# Editing a nanobody against a DUF1059 domain-containing protein

Target, a DUF1059 domain-containing protein: MKSMTCKQLGGACDFEFQADTFEEIAELSKQHGMEMYQQQEPAHLDAMAKMQELMKDPAAMQVWYNNKKREFDES

Starting nanobody, numbered sequentially along the chain: QVQLQESGGGLVQAGSSLRLACAATGSTYGIKYMGWYRQAPGKQRGMVAIIDNGGNADYADSVKGRFTISRDNAKNTVYLQMNSLKPEDTATYYCHAIQITANGRSMRLNEYWGQGTQVTVSS

Backbone model:
């Protein structure tokens, strides 16, 4: 069982996600992000806009993913 | 935390039916998905069927139309009705559950597996 925070994954807060694999961490982060979007929480909306801009470039997205997976593996 | 116990496996002839059951016990709050995976000797474990807590089900192509997954939330039990069984359905069938729990500071995802129940379909 490892953990990462919302901020570590490009979000805006210290909310913690706990799971055995990075893919599961990413799923929890997605669910948290959808709830913050539903609430229109301003800091998360800003972080989501920055993430959407990153996702327009598949190569940059892959680098981001690989870096976060490495952070998970090393934690 | 969560224990999964399979039942209903056995040896049957091709064309027969079996019904598997998997009961979840322990700290079962937050179980979002339950399902069945199977593994034949020399093969990797593969998804057979999954069902969410709202009753939405998904199936492997190889079992569509023959297998039906259902869930009794009051009993924390999932069922797999297996009809028109074929020799290629022979495998150890494992119950699987995904639990998501949360508080105001964190979320946790836990996976649980049963010990497996053998299904053998003879020609």
């Amino acid at each position: 069982m490892k953990s990462m925070t919302c901020k570590q994954l490009g979000g805006a807060c210290d909310f913690e996600f706990q799971a055995d694999t990075f893919e599961e961490i990413a799923e929890l982060s997605k669910q948290h992000g959808m709830e913050m979007y539903q609430q229109q929480e301003p800091a998360h909306l800003d972080a989501m806009a920055k993430m959407q801009e990153l996702m327009k470039d598949p190569a940059a997205m892959q680098v981001w993913y690989n870096n976060k997976k490495r952070e998970f593996d090393e934690s | 935390q969560v224990q999964l116990q399979e039942s209903g496996g056995g040896l049957v002839q091709a064309g027969s039916s079996l019904r598997l059951a998997c009961a979840a016990t322990g700290s079962t709050y937050g179980i979002k998905y339950m399902g069945w995976y199977r593994q034949a000797p020399g093969k990797q474990r593969g998804m057979v069927a999954i069902i969410d807590n709202g009753g939405n089900a998904d199936y492997a192509d190889s079992v569509k139309g023959r297998f039906t997954i259902s869930r009794d939330n009051a009993k924390n039990t999932v069922y797999l009705q297996m009809n028109s069984l074929k020799p290629e359905d022979t495998a150890t069938y494992y119950c699987h559950a995904i639990q998501i729990t949360a508080n105001g500071r964190s979320m946790r995802l836990n996976e649980y597996w049963g010990q497996g129940t053998q299904v053998t379909v003879s020609s």

All structures and binding outcomes here are model predictions, and experiments might show something different.

## 1. Arg105Met

The starting nanobody is our first baseline, the best design so far. Its Arg105, in the CDR3 loop, forms a backbone hydrogen bond with Glu16 on a target strand.

If this edit is made, predicted binding is far poorer, so the baseline stays. The mutant cannot be placed reliably on the target, and the old contact does not explain the loss, since methionine offers the same backbone groups.

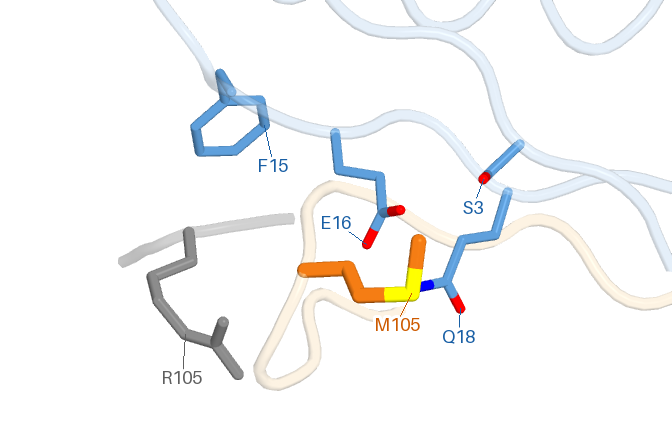
Arg105Met overlaid on the baseline pose near target Phe15 and Glu16, with the old side chain gray, the new one orange and target residues blue. The close-ups each come from a single predicted structure, whose polar contacts are dashed; the text counts only contacts that most of the models share.

## 2. Met107Tyr

Binder Met107 rests against target Phe15, Leu28 and Gln31, while its backbone pairs with Glu16 and Gln18.

The computed verdict on this mutant is an impaired binder, and the edit is dropped. Its new contacts are uncertain. A rigid aromatic ring may fit between the target's strand and helix less easily than flexible methionine.

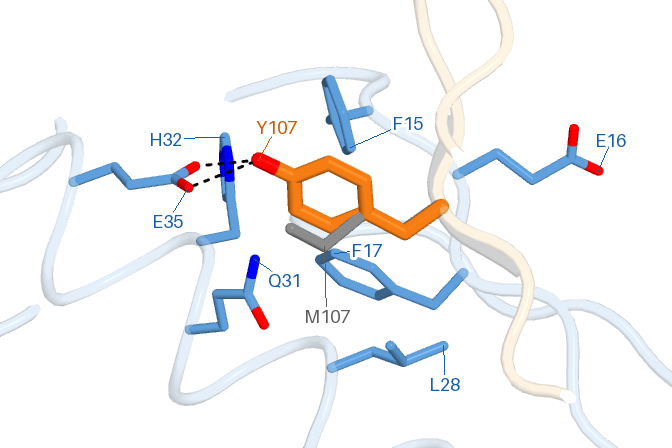
Met107Tyr with target Phe15, Phe17, Leu28 and Gln31.

## 3. Gly104Asn + Arg105Trp + Leu109Met

Binder Gly104 grazes target Phe15, and Arg105 pairs with the backbone of target Glu16. Binder Leu109 pairs with the backbone of target Gln18 and leans on the helix at Glu24 and Leu28.

As I read the prediction, this combination is a large loss for binding, and we discard it. No dependable pose emerges, and we cannot single out one edit as the cause.

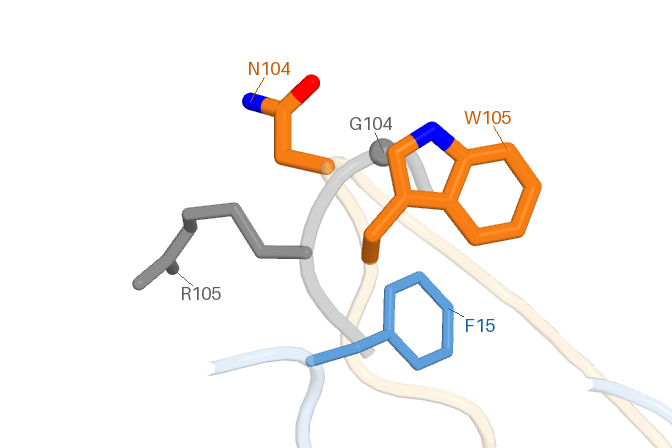
Gly104Asn + Arg105Trp overlaid on the baseline pose beside target Phe15.

## 4. Leu109Pro

Here binder Leu109 changes alone. Its side chain meets target Glu24 and Leu28, and its backbone bonds to Gln18.

Benchmarked against the baseline, the mutant ranks far lower for predicted binding and is set aside. Its placement is unresolved, but proline lacks an amide hydrogen and restricts the backbone, so it probably disrupts pairing with the target strand.

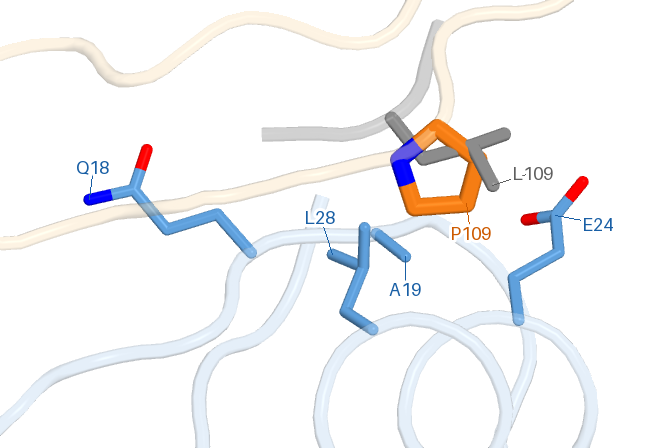
Leu109Pro overlaid on the baseline pose with target Gln18, Ala19, Glu24 and Leu28.

## 5. Arg105Met + Leu109Phe + Glu111Lys

Binder Arg105 and Leu109 pair with the target backbone at Glu16 and Gln18, and the leucine also touches Glu24 and Leu28. Binder Glu111 sits near target Glu24, which is likewise negative.

This mutant is predicted to bind the target better, and it becomes the baseline. The backbone bonds survive, while Met105 adds contact with target Phe15 and Phe109 with target Ala19. Lys111 forms salt bridges with target Asp20 and Glu24.

Replacing repulsion with attraction plausibly helps, as may the extra packing, but we cannot apportion the credit. Notice that Arg105Met fares badly alone yet belongs to an improved combination.

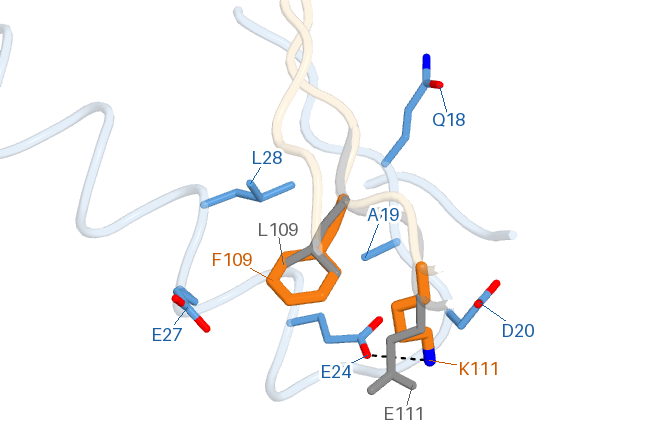
Leu109Phe + Glu111Lys with target Ala19, Asp20, Glu24 and Leu28.

## 6. Lys111Asn

Binder Lys111 lies against target Asp20 and Glu24 and forms salt bridges with both.

With this edit, binding is expected to be far poorer, so lysine stays. The model cannot settle on a pose. Asparagine is short and neutral, and presumably loses both the reach and the attraction to these acids.

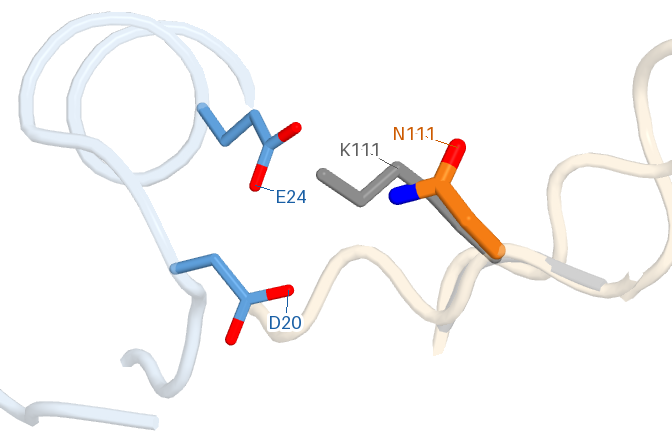
Lys111Asn overlaid on the baseline pose beside target Asp20 and Glu24.

## 7. Met105Trp

Binder Met105 touches target Phe15 and pairs with the backbone of Glu16.

The predicted verdict is a severely impaired binder, and we keep methionine. There are no trustworthy new contacts to inspect, though tryptophan's broad ring may be hard to accommodate beside the target loop carrying Phe15.

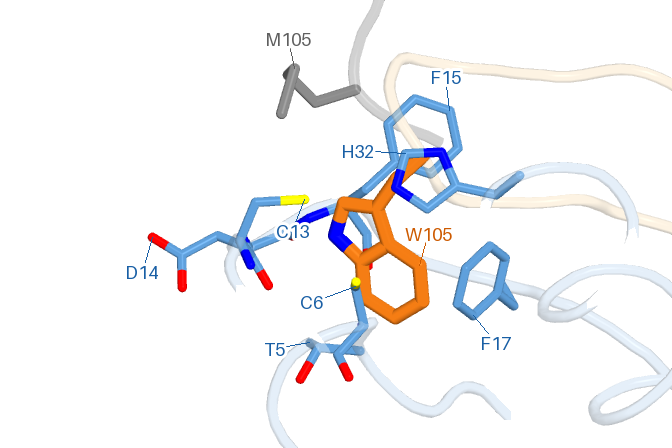
Met105Trp overlaid on the baseline pose near target Cys13, Asp14, Phe15 and Phe17.

## 8. Lys111Tyr

This edit replaces the binder lysine that bridges target Asp20 and Glu24.

The way I see the modelled result, it is a large loss for binding, and the baseline holds. The bound arrangement is uncertain. Tyrosine offers length and a hydrogen-bonding group, which suggests that these cannot stand in for lysine's charge and flexibility.

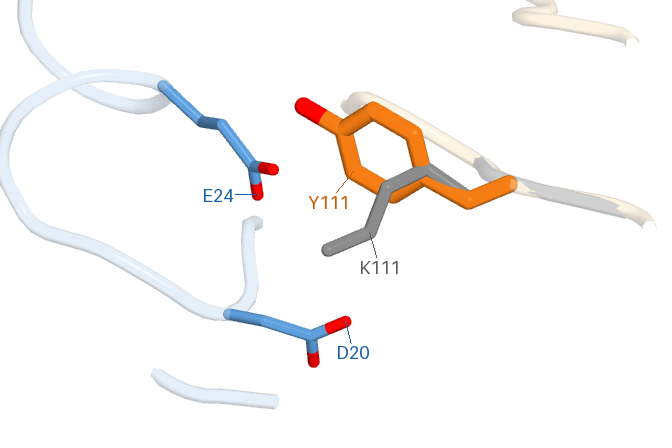
Lys111Tyr overlaid on the baseline pose beside target Asp20 and Glu24.

## 9. Ile100Arg + Phe109Leu + Lys111Arg

Binder Ile100 touches target Leu28. Phe109 pairs with target Gln18 and covers Ala19, Glu24 and Leu28, while Lys111 bridges target Asp20 and Glu24.

Set against the baseline, the mutant ranks far lower for computed binding and is dropped. It has no reliable pose. Arginine at 100 might put a charge against hydrophobic Leu28, and leucine at 109 offers less surface, but neither effect is isolated. Keeping position 111 positive is not enough to protect this combination.

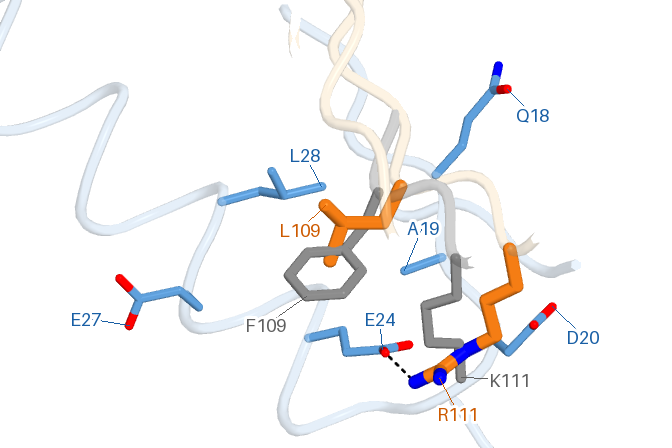
Phe109Leu + Lys111Arg with target Ala19, Asp20, Glu24 and Leu28.

## 10. Met105Arg + Ser106Tyr + Met107Ile

Binder Met105 touches target Phe15, Ser106 touches target Glu16, and Met107 nestles among target Phe15, Phe17, Leu28 and Gln31.

The mutant is predicted to bind worse, and we leave it behind. Backbone pairing persists and Tyr106 adds contact with target Gln18, but Arg105 loses target Phe15 and Ile107 loses target Gln31. The packing lost with the methionines may outweigh what tyrosine adds.

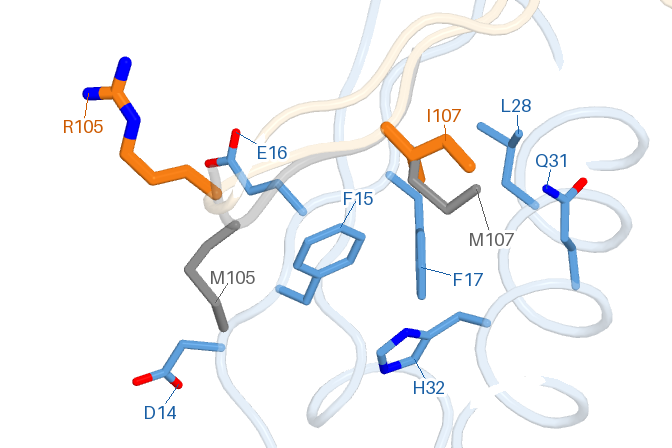
Met105Arg + Met107Ile with target Phe15, Phe17, Leu28 and Gln31.

## 11. Tyr33Val + Ser106Gly + Phe109Tyr

Binder Tyr33, in CDR1, only brushes target Glu27. Ser106 meets target Glu16, and Phe109 pairs with target Gln18 while touching Ala19, Glu24 and Leu28.

If these edits are made, modelled binding is far poorer, so none is kept. Without a dependable pose, the cause stays open. One possibility is that glycine loosens the segment that pairs with the target strand.

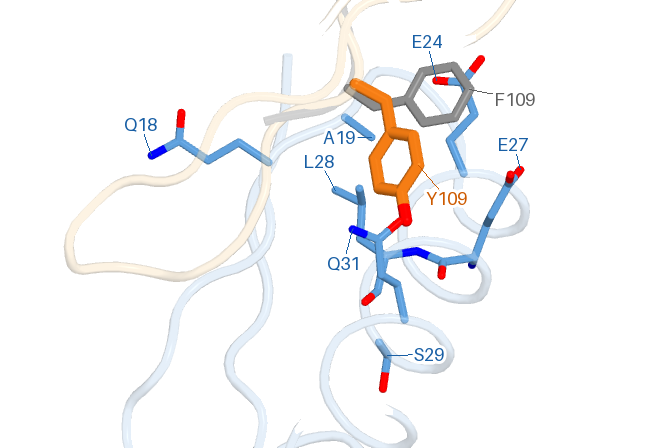
Phe109Tyr overlaid on the baseline pose with target Ala19, Glu24, Glu27 and Leu28.

## 12. Tyr33Arg

Binder Tyr33 makes only glancing contact with Glu27 on the target helix.

The computed verdict is a much improved binder, which becomes the baseline. Arg33 forms a salt bridge with target Glu27, and binder Phe109 now touches that glutamate too. Because the edit comes alone, it earns the credit. The likely reason is that a long, positive side chain engages an acid that tyrosine leaves almost unused.

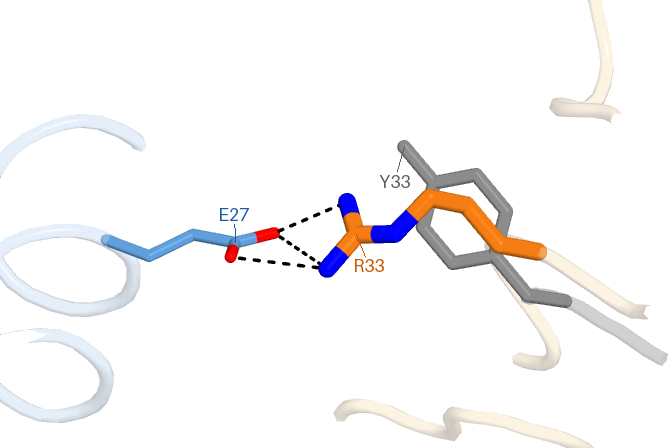
Tyr33Arg beside target Glu27.

## 13. Asp52Ser

Binder Asp52, in CDR2, has no consistent contact with the target.

I read the prediction as more or less a non-event for binding, and the baseline keeps aspartate. Ser52 finds no lasting partner either. Removing a negative charge apparently does little at a position that does not engage the target's acids.

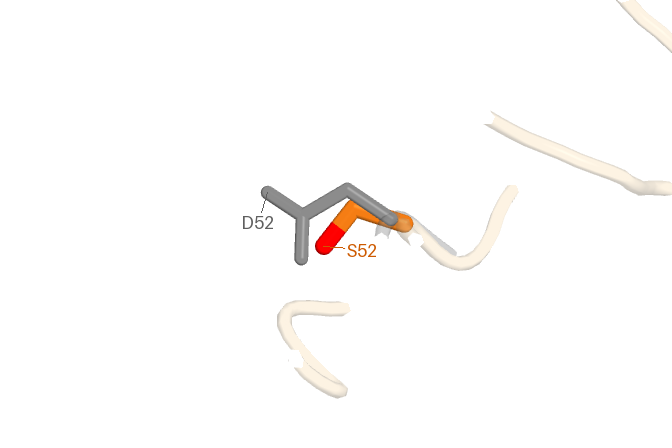
Asp52Ser, with no target residue close enough to be drawn.

## 14. Lys32Gly + Arg33Thr + Ser106Ala

Binder Lys32 skims target Gln31, Arg33 forms its salt bridge with target Glu27, and Ser106 lies against target Glu16.

Compared with the baseline, this mutant ranks far lower for predicted binding and is discarded. Its contacts cannot be assigned with confidence. Threonine cannot supply the salt bridge, which is a plausible cause, although the other edits may contribute.

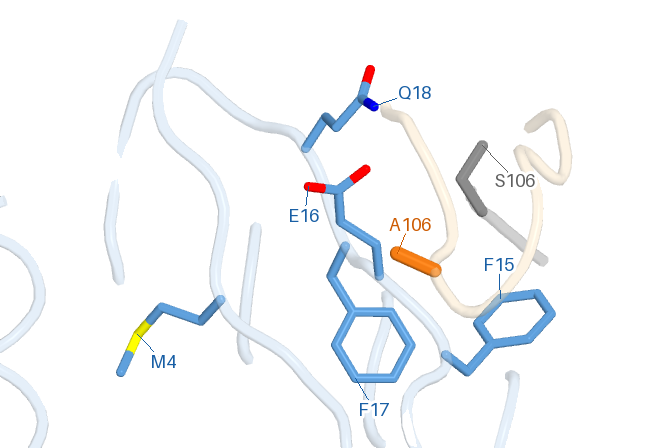
Ser106Ala overlaid on the baseline pose near target Phe15, Glu16 and Gln18.

## 15. Lys111Asp

Binder Lys111 pairs its positive charge with target Asp20 and Glu24 and rests against the latter.

The mutant is expected to bind far worse, so lysine remains. The pose is doubtful, but aspartate would remove the salt bridges and could repel both acids. This agrees with the predicted losses for asparagine and tyrosine here.

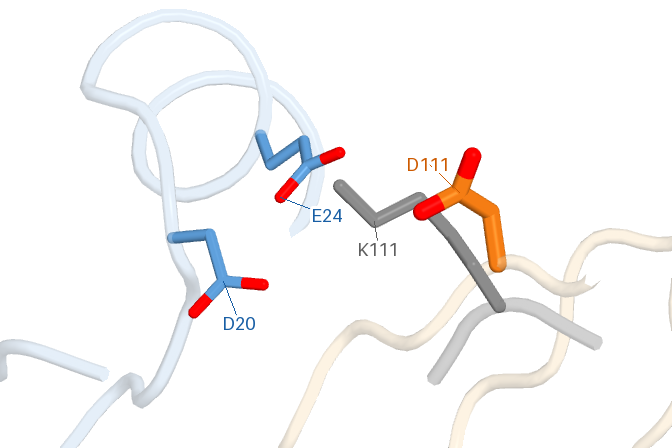
Lys111Asp beside target Asp20 and Glu24.

## 16. Ile100Phe

Binder Ile100, in CDR3, contacts Leu28 on the target helix.

If this edit is made, binding is predicted to be better, and the mutant becomes the baseline. Phe100 spreads across target Glu27, Leu28 and Gln31, although binder Met107 loses contact with target Phe17. Broader coverage of the helix by the ring probably more than compensates.

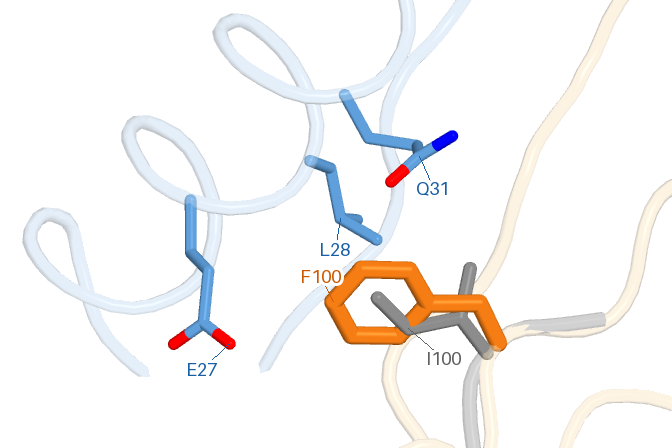
Ile100Phe with target Glu27, Leu28 and Gln31.

## 17. Phe109Tyr

Binder Phe109 pairs with the backbone of target Gln18 and touches Ala19, Glu24, Glu27 and Leu28.

The modelled verdict is a roughly equivalent binder, so phenylalanine stays. Tyr109 keeps these contacts and adds a hydrogen bond to target Glu27, which may only repay the cost of taking polar groups out of water. This tolerance hints that the other edits drive the loss in mutant 11, although the baseline there differs.

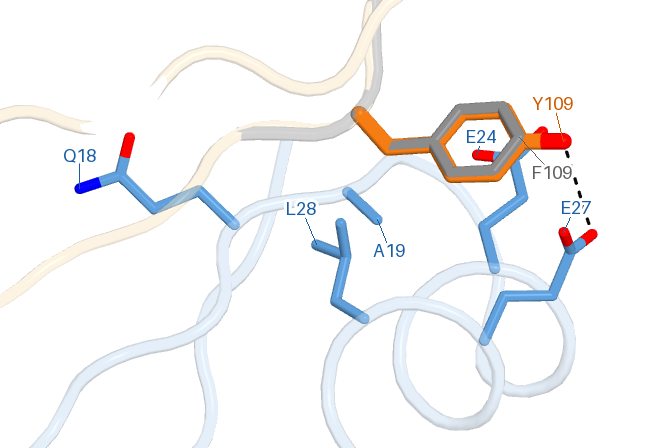
Phe109Tyr with target Ala19, Glu24, Glu27 and Leu28.

## 18. Met105Arg + Phe109Leu + Lys111Thr

Binder Met105 touches target Phe15, Phe109 spans target Ala19, Glu24, Glu27 and Leu28, and Lys111 bridges target Asp20 and Glu24.

As I see it, the prediction is a large loss for binding, and the baseline stands. The backbone bonds remain, but Arg105 gives up target Phe15, Leu109 gives up target Ala19 and Glu27, and Thr111 hardly reaches target Glu24. Strand pairing seems unable to make up for the combined loss of packing and salt bridges.

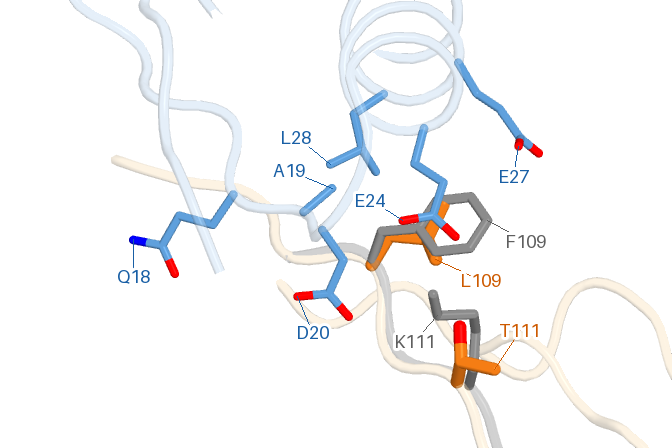
Phe109Leu + Lys111Thr with target Ala19, Asp20, Glu24 and Glu27.

## 19. Ser106Lys

Binder Ser106 sits against Glu16 on the target strand.

The mutant is predicted to bind about equally, and serine is retained. Lys106 touches the same glutamate without forming a salt bridge. Proximity to an acid seems insufficient, perhaps because the charged tip stays in solvent.

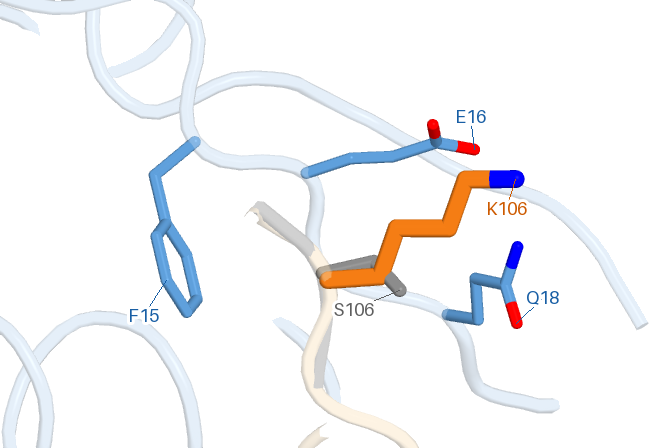
Ser106Lys with target Phe15, Glu16 and Gln18.

## What this target wants from a binder

The best design carries Tyr33Arg + Ile100Phe + Arg105Met + Leu109Phe + Glu111Lys. It is predicted to bind far better than the start, with a confidently modelled interface.

Final sequence: QVQLQESGGGLVQAGSSLRLACAATGSTYGIKRMGWYRQAPGKQRGMVAIIDNGGNADYADSVKGRFTISRDNAKNTVYLQMNSLKPEDTATYYCHAIQFTANGMSMRFNKYWGQGTQVTVSS

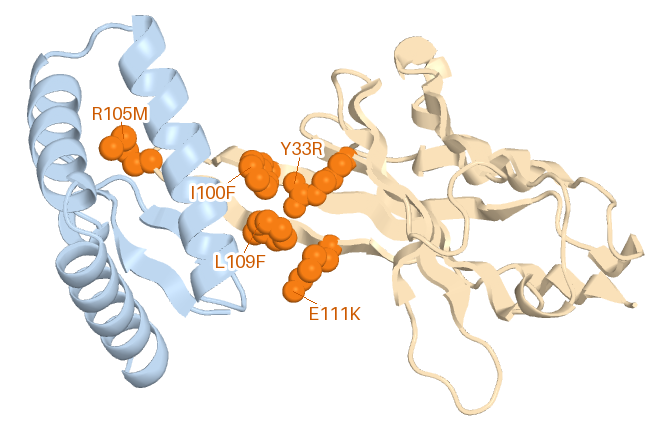
The whole final complex, with the target pale blue, the binder pale orange and side chains that differ from the start as orange spheres.

The predictions favor a CDR3 whose backbone, at positions 105, 107 and 109, pairs with target Glu16 and Gln18. Between these, binder Ser106 touches target Glu16 and can become lysine, while Arg108, never edited, touches target Met1 and Gln18.

Around this pairing they favor hydrophobic side chains. Flexible Met107 reaches target Phe15, Leu28 and Gln31, and Phe100 covers the helix. Phenylalanine or tyrosine at 109 spans strand and helix. Met105 meets target Phe15, though it appears in a gain only alongside Phe109 and Lys111.

They also favor positive charges placed to form salt bridges: Arg33 with target Glu27, and Lys111 with target Asp20 and Glu24. They argue against neutral or acidic replacements for Lys111, proline at 109, and large rings in place of the methionines at 105 and 107.